User: The target is a MobA/MobL protein domain-containing protein from Methylobacteriaceae.

Target sequence: MPMRMDGAEFRNGWREGYDVDGTKVVVEARHFRRNRPPTPHEHVVQMMRGRGPGMAQDPVYEWGASLGDGRLGRCTIRPTPSGMFQVAGLRHLYRTVEEAARGWAVPIVARATEAARLQTERASAERTAGPRP

Starting minibinder: MTKEEMAKMIAIYELEKIYDKLSVIQNKILFNAPNPLSPEIQKIIRKINKIKDIIDELKELLQ

Structure prediction before any mutation:
């Protein structure tokens, strides 16, 4: 499928296309802020970071990244207390949202690219060798 | 904070934990599948994404 149009719909994003054996796979990192109330644990962390008792809760901000317009995968990227970013479900810490999105997406795309390459090579070998009557 | 507000916060927290577990599952599938682009894998990922969307809707209703 062709790539979606990004520039008109996403303002603070990063977008990168890959050719996987003739199929274009788009990786996107979107800067969107998800406002939700903090959990009780997150509220305590906000208080420990200098929010006084009785202060209004701060919203929690999260970012997202997607593969193939979300069809191949989506992830959530969260800030950490140290000011780094972490993909939900992965342990590695990244300095930026873009690096987190790439750290999530590139290994997935690389595996898909290799799988497509191997299938193409197998199909070509079978065609070149040709079945015999 | 009222008892109702506290109950809603706890429910949102538990839903967030479920959301996070689904993300772990998705990443295990995507990082271990020989071809994450295969139709079989894509179907599984899309179904998990639907569950995550429903969780987000529930969290919004609890606000």
């Amino acid at each position: 499928m062709p790539m979606r149009m990004d520039g008109a719909e996403f303002r603070n994003g990063w977008r990168e296309g890959y050719d996987v054996d003739g199929t274009k796979v788009v990786v996107e990192a979107r800067h969107f802020r998800r406002n939700r109330p903090p959990t009780p644990h997150e509220h305590v962390v906000q208080m420990m970071r200098g929010r006084g008792p009785g202060m209004a809760q701060d919203p929690v901000y999260e970012w997202g990244a997607s593969l193939g317009d979300g069809r191949l995968g989506r992830c959530t990227i969260r800030p950490t207390p140290s000011g780094m970013f972490q993909v939900a479900g992965l342990r590695h810490l990244y300095r930026t949202v873009e690096e987190a999105a790439r750290g999530w997406a590139v290994p997935i795309v690389a595996r898909a690219t290799e799988a497509a390459r191997l299938q193409t090579e197998r199909a070509s070998a079978e065609r070149t060798a040709g079945p015999r009557p | 904070m009222t008892k109702e507000e506290m109950a809603k916060m706890i429910a949102i927290y538990e839903l967030e934990k479920i959301y996070d577990k689904l993300s772990v599952i998705q990443n295990k599938i995507l990082f271990n599948a020989p071809n994450p682009l295969s139709p079989e894998i894509q179907k599984i990922i899309r179904k998990i994404n639907k569950i995550k969307d429903i969780i987000d809707e529930l969290k919004e209703l609890l606000q």

Reply: The structures here are modelled, and every effect on binding is predicted from them rather than measured.

User: What does N49D do in the binder's second helix?

Reply: It is predicted to strengthen binding, and this mutant becomes the incumbent. Asn49 hydrogen-bonds to the target's Arg74 and the backbone of Gly70, whereas Asp49 only grazes Arg74. The contacts don't explain the gain, though a negative charge near that arginine may help.

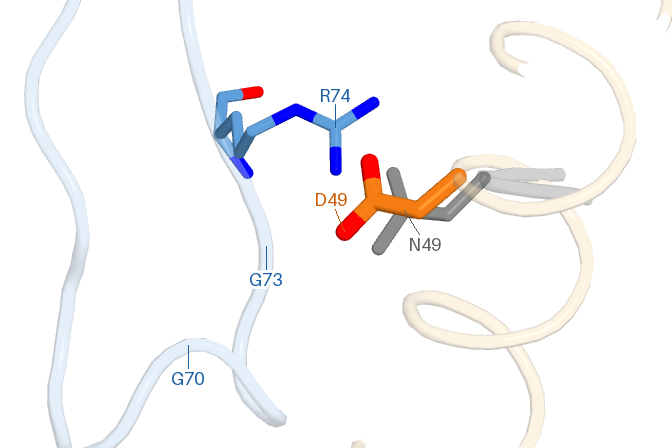
N49D near the target's Gly70, Gly73 and Arg74, with the old side chain gray, the new one orange and target residues blue. Each close-up shows one of several predicted models, with close polar atoms joined by dashes; the text goes by what most predictions agree on, which may be fewer bonds.

User: And D49G at the same spot?

Reply: Predicted binding weakens, so Asp49 stays. Gly49 makes a backbone hydrogen bond to the target's Arg74, but it gives up the charge, and glycine tends to destabilize helices. Either could account for the loss.

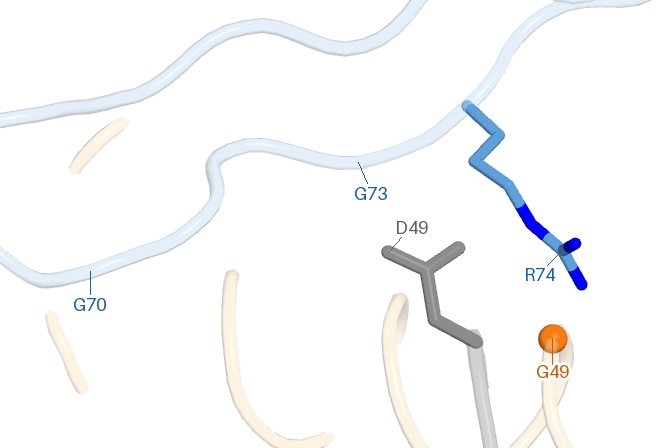
D49G beside the target's Gly70, Gly73 and Arg74.

User: How about A33V, in the loop between the binder's helices?

Reply: This swap is predicted to weaken binding sharply. Ala33 hydrogen-bonds through its backbone to the target's Arg111, and with valine no reliable bound arrangement emerges. A branched side chain may crowd the loop or alter its shape.

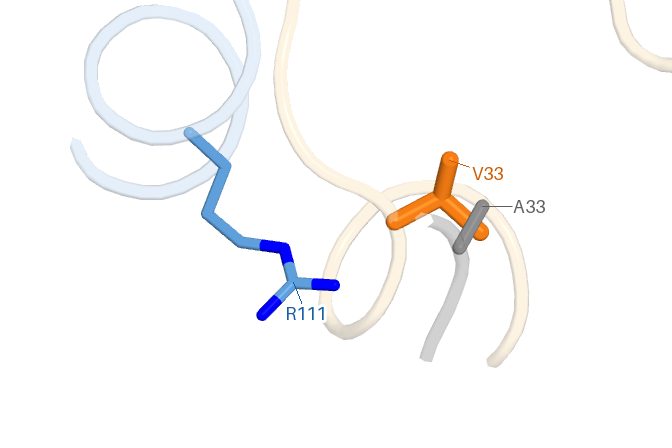
A33V laid onto the earlier design's pose, with the target's Arg111.

User: What about S23E in the first helix?

Reply: It is predicted to strengthen binding greatly, making N49D/S23E the incumbent. Ser23 hardly reaches the target's Ala88. The longer Glu23 lies against Cys75 and Thr76 on a target strand, hydrogen-bonding to both the side chain and backbone of Thr76. That anchoring probably outweighs the like-charge pairings that appear elsewhere, binder Glu16 near target Glu62 and binder Lys52 near target Arg74.

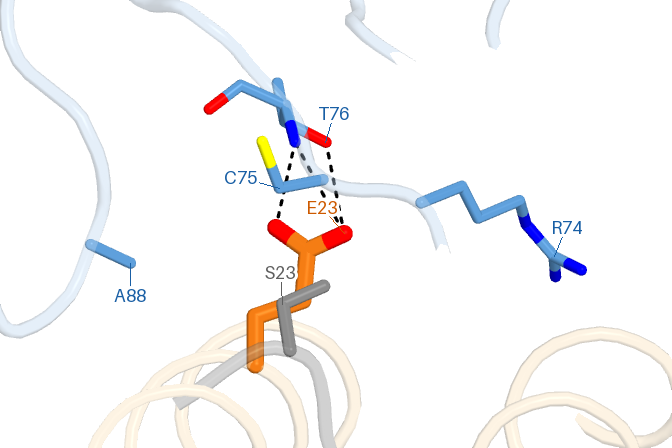
S23E with the target's Arg74, Cys75, Thr76 and Ala88.

User: Back at position 49, what does D49Y do?

Reply: The prediction is weaker binding, and the incumbent stands. Asp49 now rests against the target's Arg74 and makes a backbone hydrogen bond to it, while tyrosine keeps only the packing. Despite some new contacts elsewhere, the binder's Glu23 loses its packing with Cys75 and Thr76. Asparagine, glycine and tyrosine all trail aspartate, which suggests the charge matters.

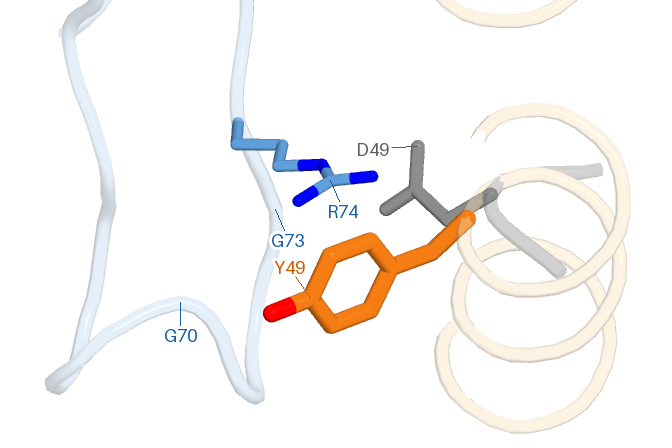
D49Y near the target's Gly70, Gly73 and Arg74.

User: And D53Y, one helical turn along?

Reply: It is predicted to weaken binding, so Asp53 is kept. Its salt bridge to the target's Arg74 disappears, and tyrosine finds no lasting partner. The binder's Glu16 also loses its bridge to Arg78, though Asp20 gains one to Arg34. Arg74 seems better served by an acid than by a ring.

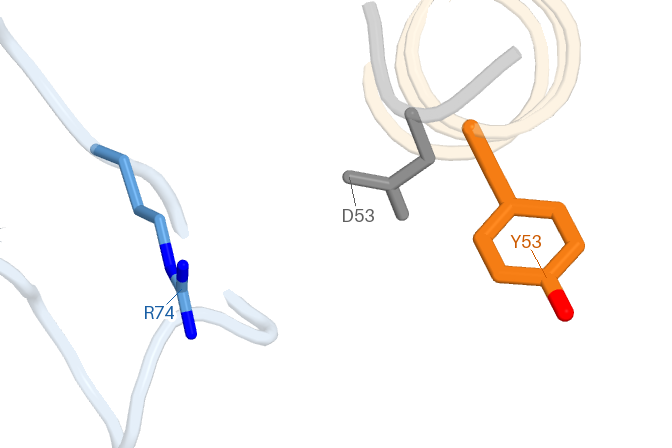
D53Y beside the target's Arg74.

User: What happens with P34D in the loop?

Reply: Predicted binding is essentially unchanged, and the swap is not adopted. Proline and aspartate both just brush Arg111 and Ala115 on a target helix. The binder's Asp49 gains a salt bridge to Arg74, with no clear net benefit.

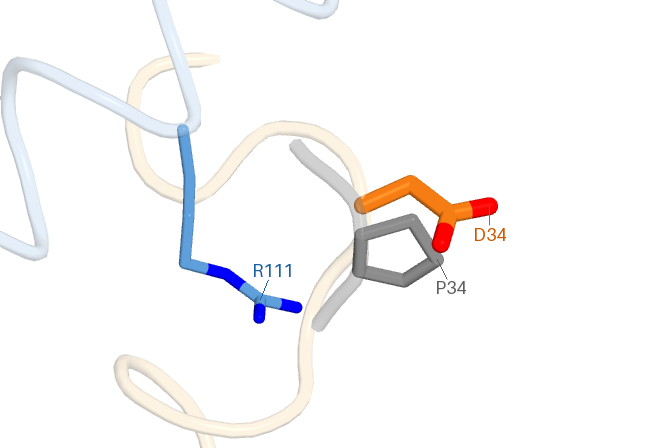
P34D near the target's Arg111.

User: And the nearby proline, with P36H?

Reply: A large weakening of binding is predicted. Pro36 sits against the target's Ile108 and Arg111, and the histidine mutant has no dependable placement on the target. Proline's compact ring probably supplies both a close fit and a stiff loop.

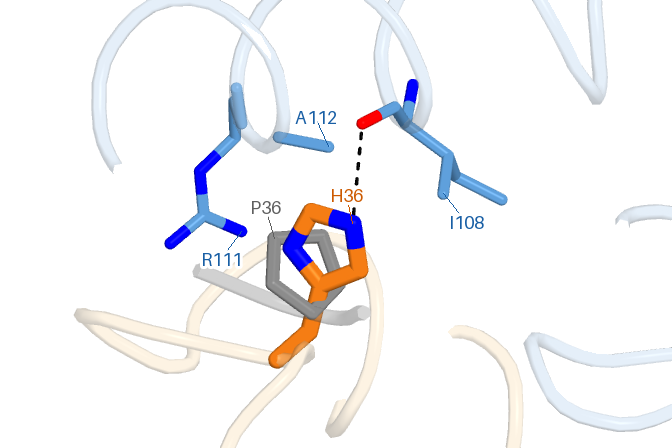
P36H with the target's Ile108, Arg111 and Ala112.

User: What does P34Q do?

Reply: It leaves predicted binding about level, so Pro34 remains. Glutamine likewise only skims the target's Arg111 and Ala115, although the binder's Pro36 adds contact with Ala112. Position 34 appears to lie at the rim of the interface.

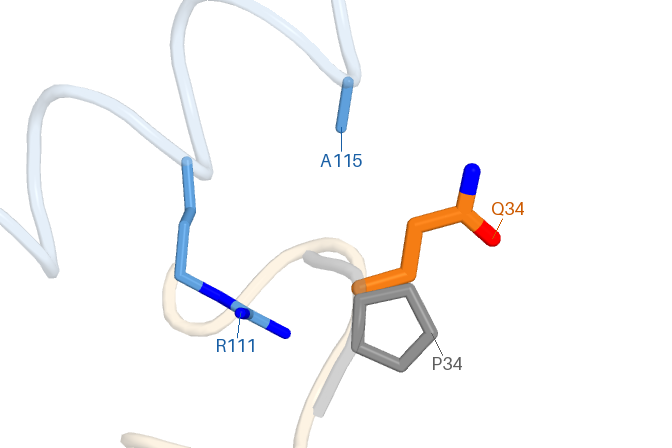
P34Q near the target's Arg111 and Ala115.

User: How does R46Q fare in the second helix?

Reply: No real change in binding is predicted, and the incumbent holds. Arg46 scarcely meets the target's Arg71, while Gln46 hydrogen-bonds to that residue's backbone. The bond may add little because an exposed loop can bond to water just as well.

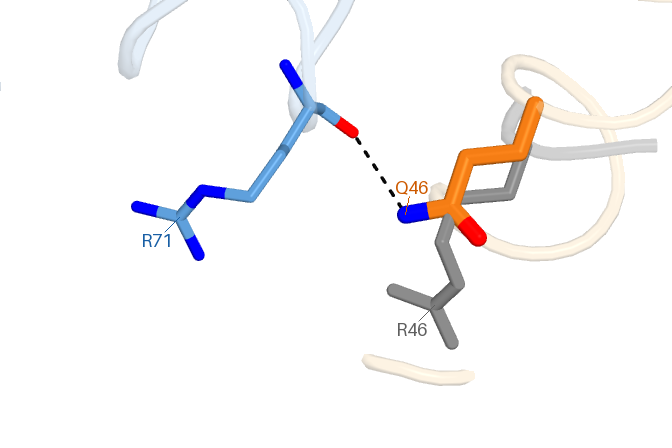
R46Q beside the target's Arg71.

User: What about F31D, at the end of the first helix?

Reply: It is predicted to weaken binding severely. Phe31 nestles among the target's Leu90, Trp104, Pro107 and Ile108, with a backbone hydrogen bond to Arg111. Aspartate yields no credible complex, probably because it removes the ring and puts a charge against a hydrophobic patch.

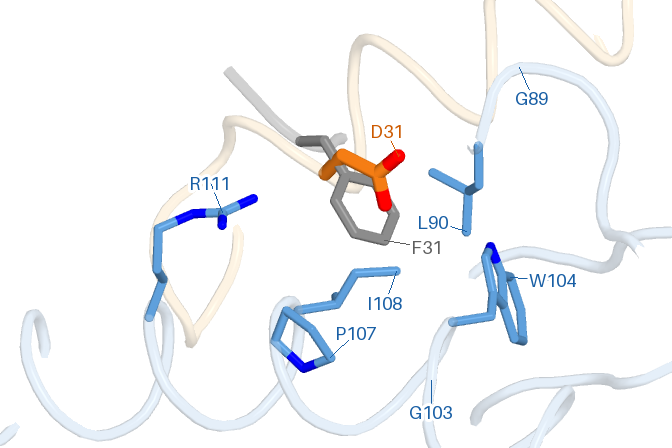
F31D laid onto the earlier design's pose, with target residues including Leu90, Trp104, Pro107, Ile108 and Arg111.

User: And N35S in the loop?

Reply: Binding is predicted to weaken greatly. Asn35 lies against the target's Ala112 and Ala115, and with serine the binder's position becomes uncertain. The shorter side chain may lose that fit or stop supporting the loop's shape, but the contacts alone don't explain so large an effect.

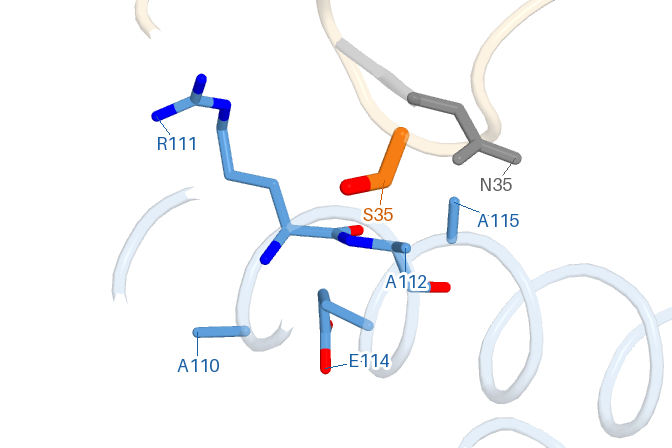
N35S laid onto the earlier design's pose, with target residues including Arg111, Ala112 and Ala115.

User: What does L37T do, further along the loop?

Reply: The mutant is predicted to bind much more weakly. Leu37 spans the target's Leu72, Ile108 and Ala112, whereas the smaller, more polar threonine reaches only Leu72. The binder shifts, making new contacts through Met6, Met9 and Tyr13 but losing Glu16's salt bridges to the target's Arg36 and Arg78. Leucine's hydrophobic reach likely helps hold it in place.

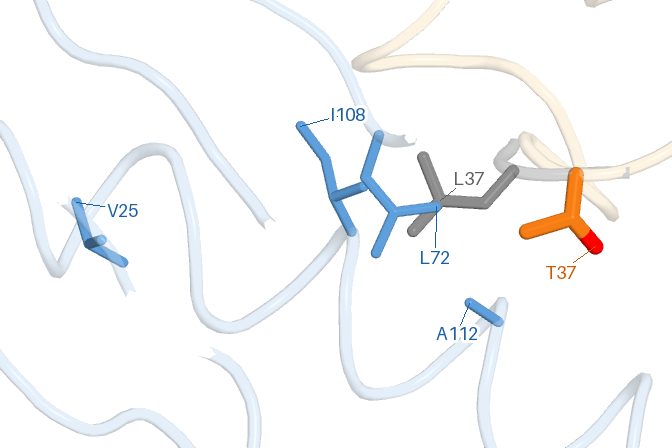
L37T with the target's Val25, Leu72, Ile108 and Ala112.

User: How about K59V, late in the second helix?

Reply: Its predicted effect on binding is neutral, so Lys59 stays. Lysine touches the target's Asn35 and hydrogen-bonds to its backbone, but also sits near the positive Arg34. Valine makes no persistent contact, and the binder's Phe31 loses its hydrogen bond to Arg111. Relief from repulsion may offset those losses.

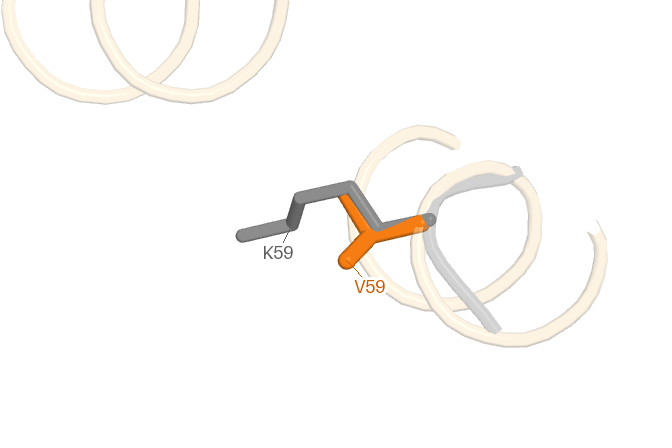
K59V with the old binder laid onto the new pose and no target residue close enough to be drawn.

User: What happens with A33I?

Reply: It is predicted to weaken binding drastically. As with valine, no trustworthy complex forms in place of the one where Ala33's backbone bonds to the target's Arg111. Both replacements branch close to the backbone, suggesting that this part of the loop needs a small, unbranched residue.

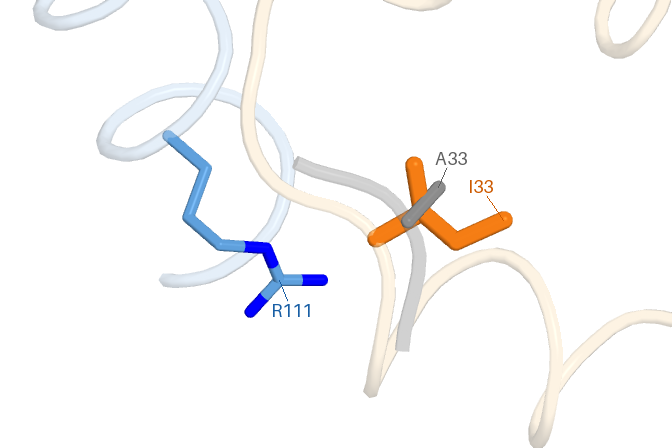
A33I laid onto the earlier design's pose, with the target's Arg111.

User: And P34F?

Reply: Predicted binding stays much the same, and the swap is left out. Phenylalanine settles against the target's Ala115 and Leu118, improving on proline's glancing contact, and the binder's Tyr13 meets target Pro37. However, binder Glu16 loses its salt bridge to Arg36, and Gln42 its hydrogen bond to Leu72. These changes may cancel.

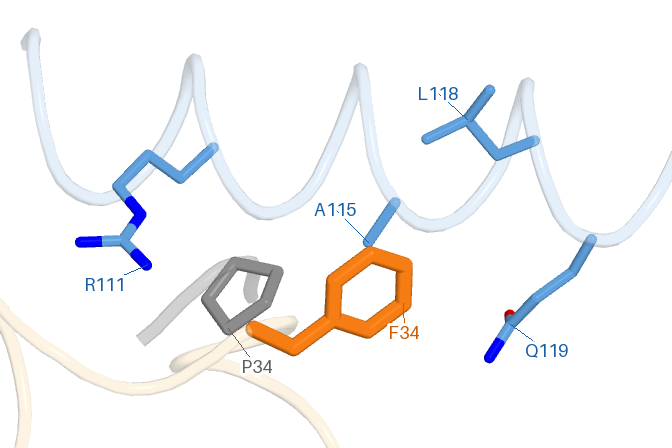
P34F with the target's Arg111, Ala115, Leu118 and Gln119.

User: Which design comes out best?

Reply: N49D/S23E, which is predicted to bind far more strongly than the starting design, with a confidently modelled interface.

Final sequence: MTKEEMAKMIAIYELEKIYDKLEVIQNKILFNAPNPLSPEIQKIIRKIDKIKDIIDELKELLQ

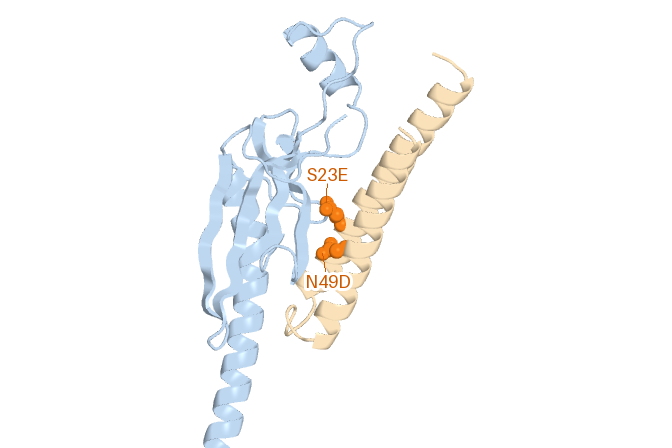
The whole final complex, with the target pale blue, the binder pale orange and the side chains that differ from the start as orange spheres.

User: What does this target want from a binder?

Reply: The predictions favor hydrophobic contact with the target helix running from Trp104 to Ala115. On the binder, that means the aromatic Phe31 against Leu90, Trp104, Pro107 and Ile108, and Leu37 reaching from Leu72 to Ile108 and Ala112. The binder's loop does best with a small Ala33, Asn35 and a rigid Pro36.

Along the target's strands, the predictions favor acids: binder Glu23, long enough to hydrogen-bond with Thr76, and Asp49 and Asp53 beside Arg74. Binder Glu16 and Asp20 also pair with target arginines in the model, though neither is tested by a swap.

The changes to avoid are a charge at binder position 31, branching at 33, serine at 35, histidine at 36, a smaller polar residue at 37, and loss of the acid at 49 or 53. Positions 34, 46 and 59 tolerate the swaps tried, but added contacts at 34 and 46 bring no predicted gain in binding.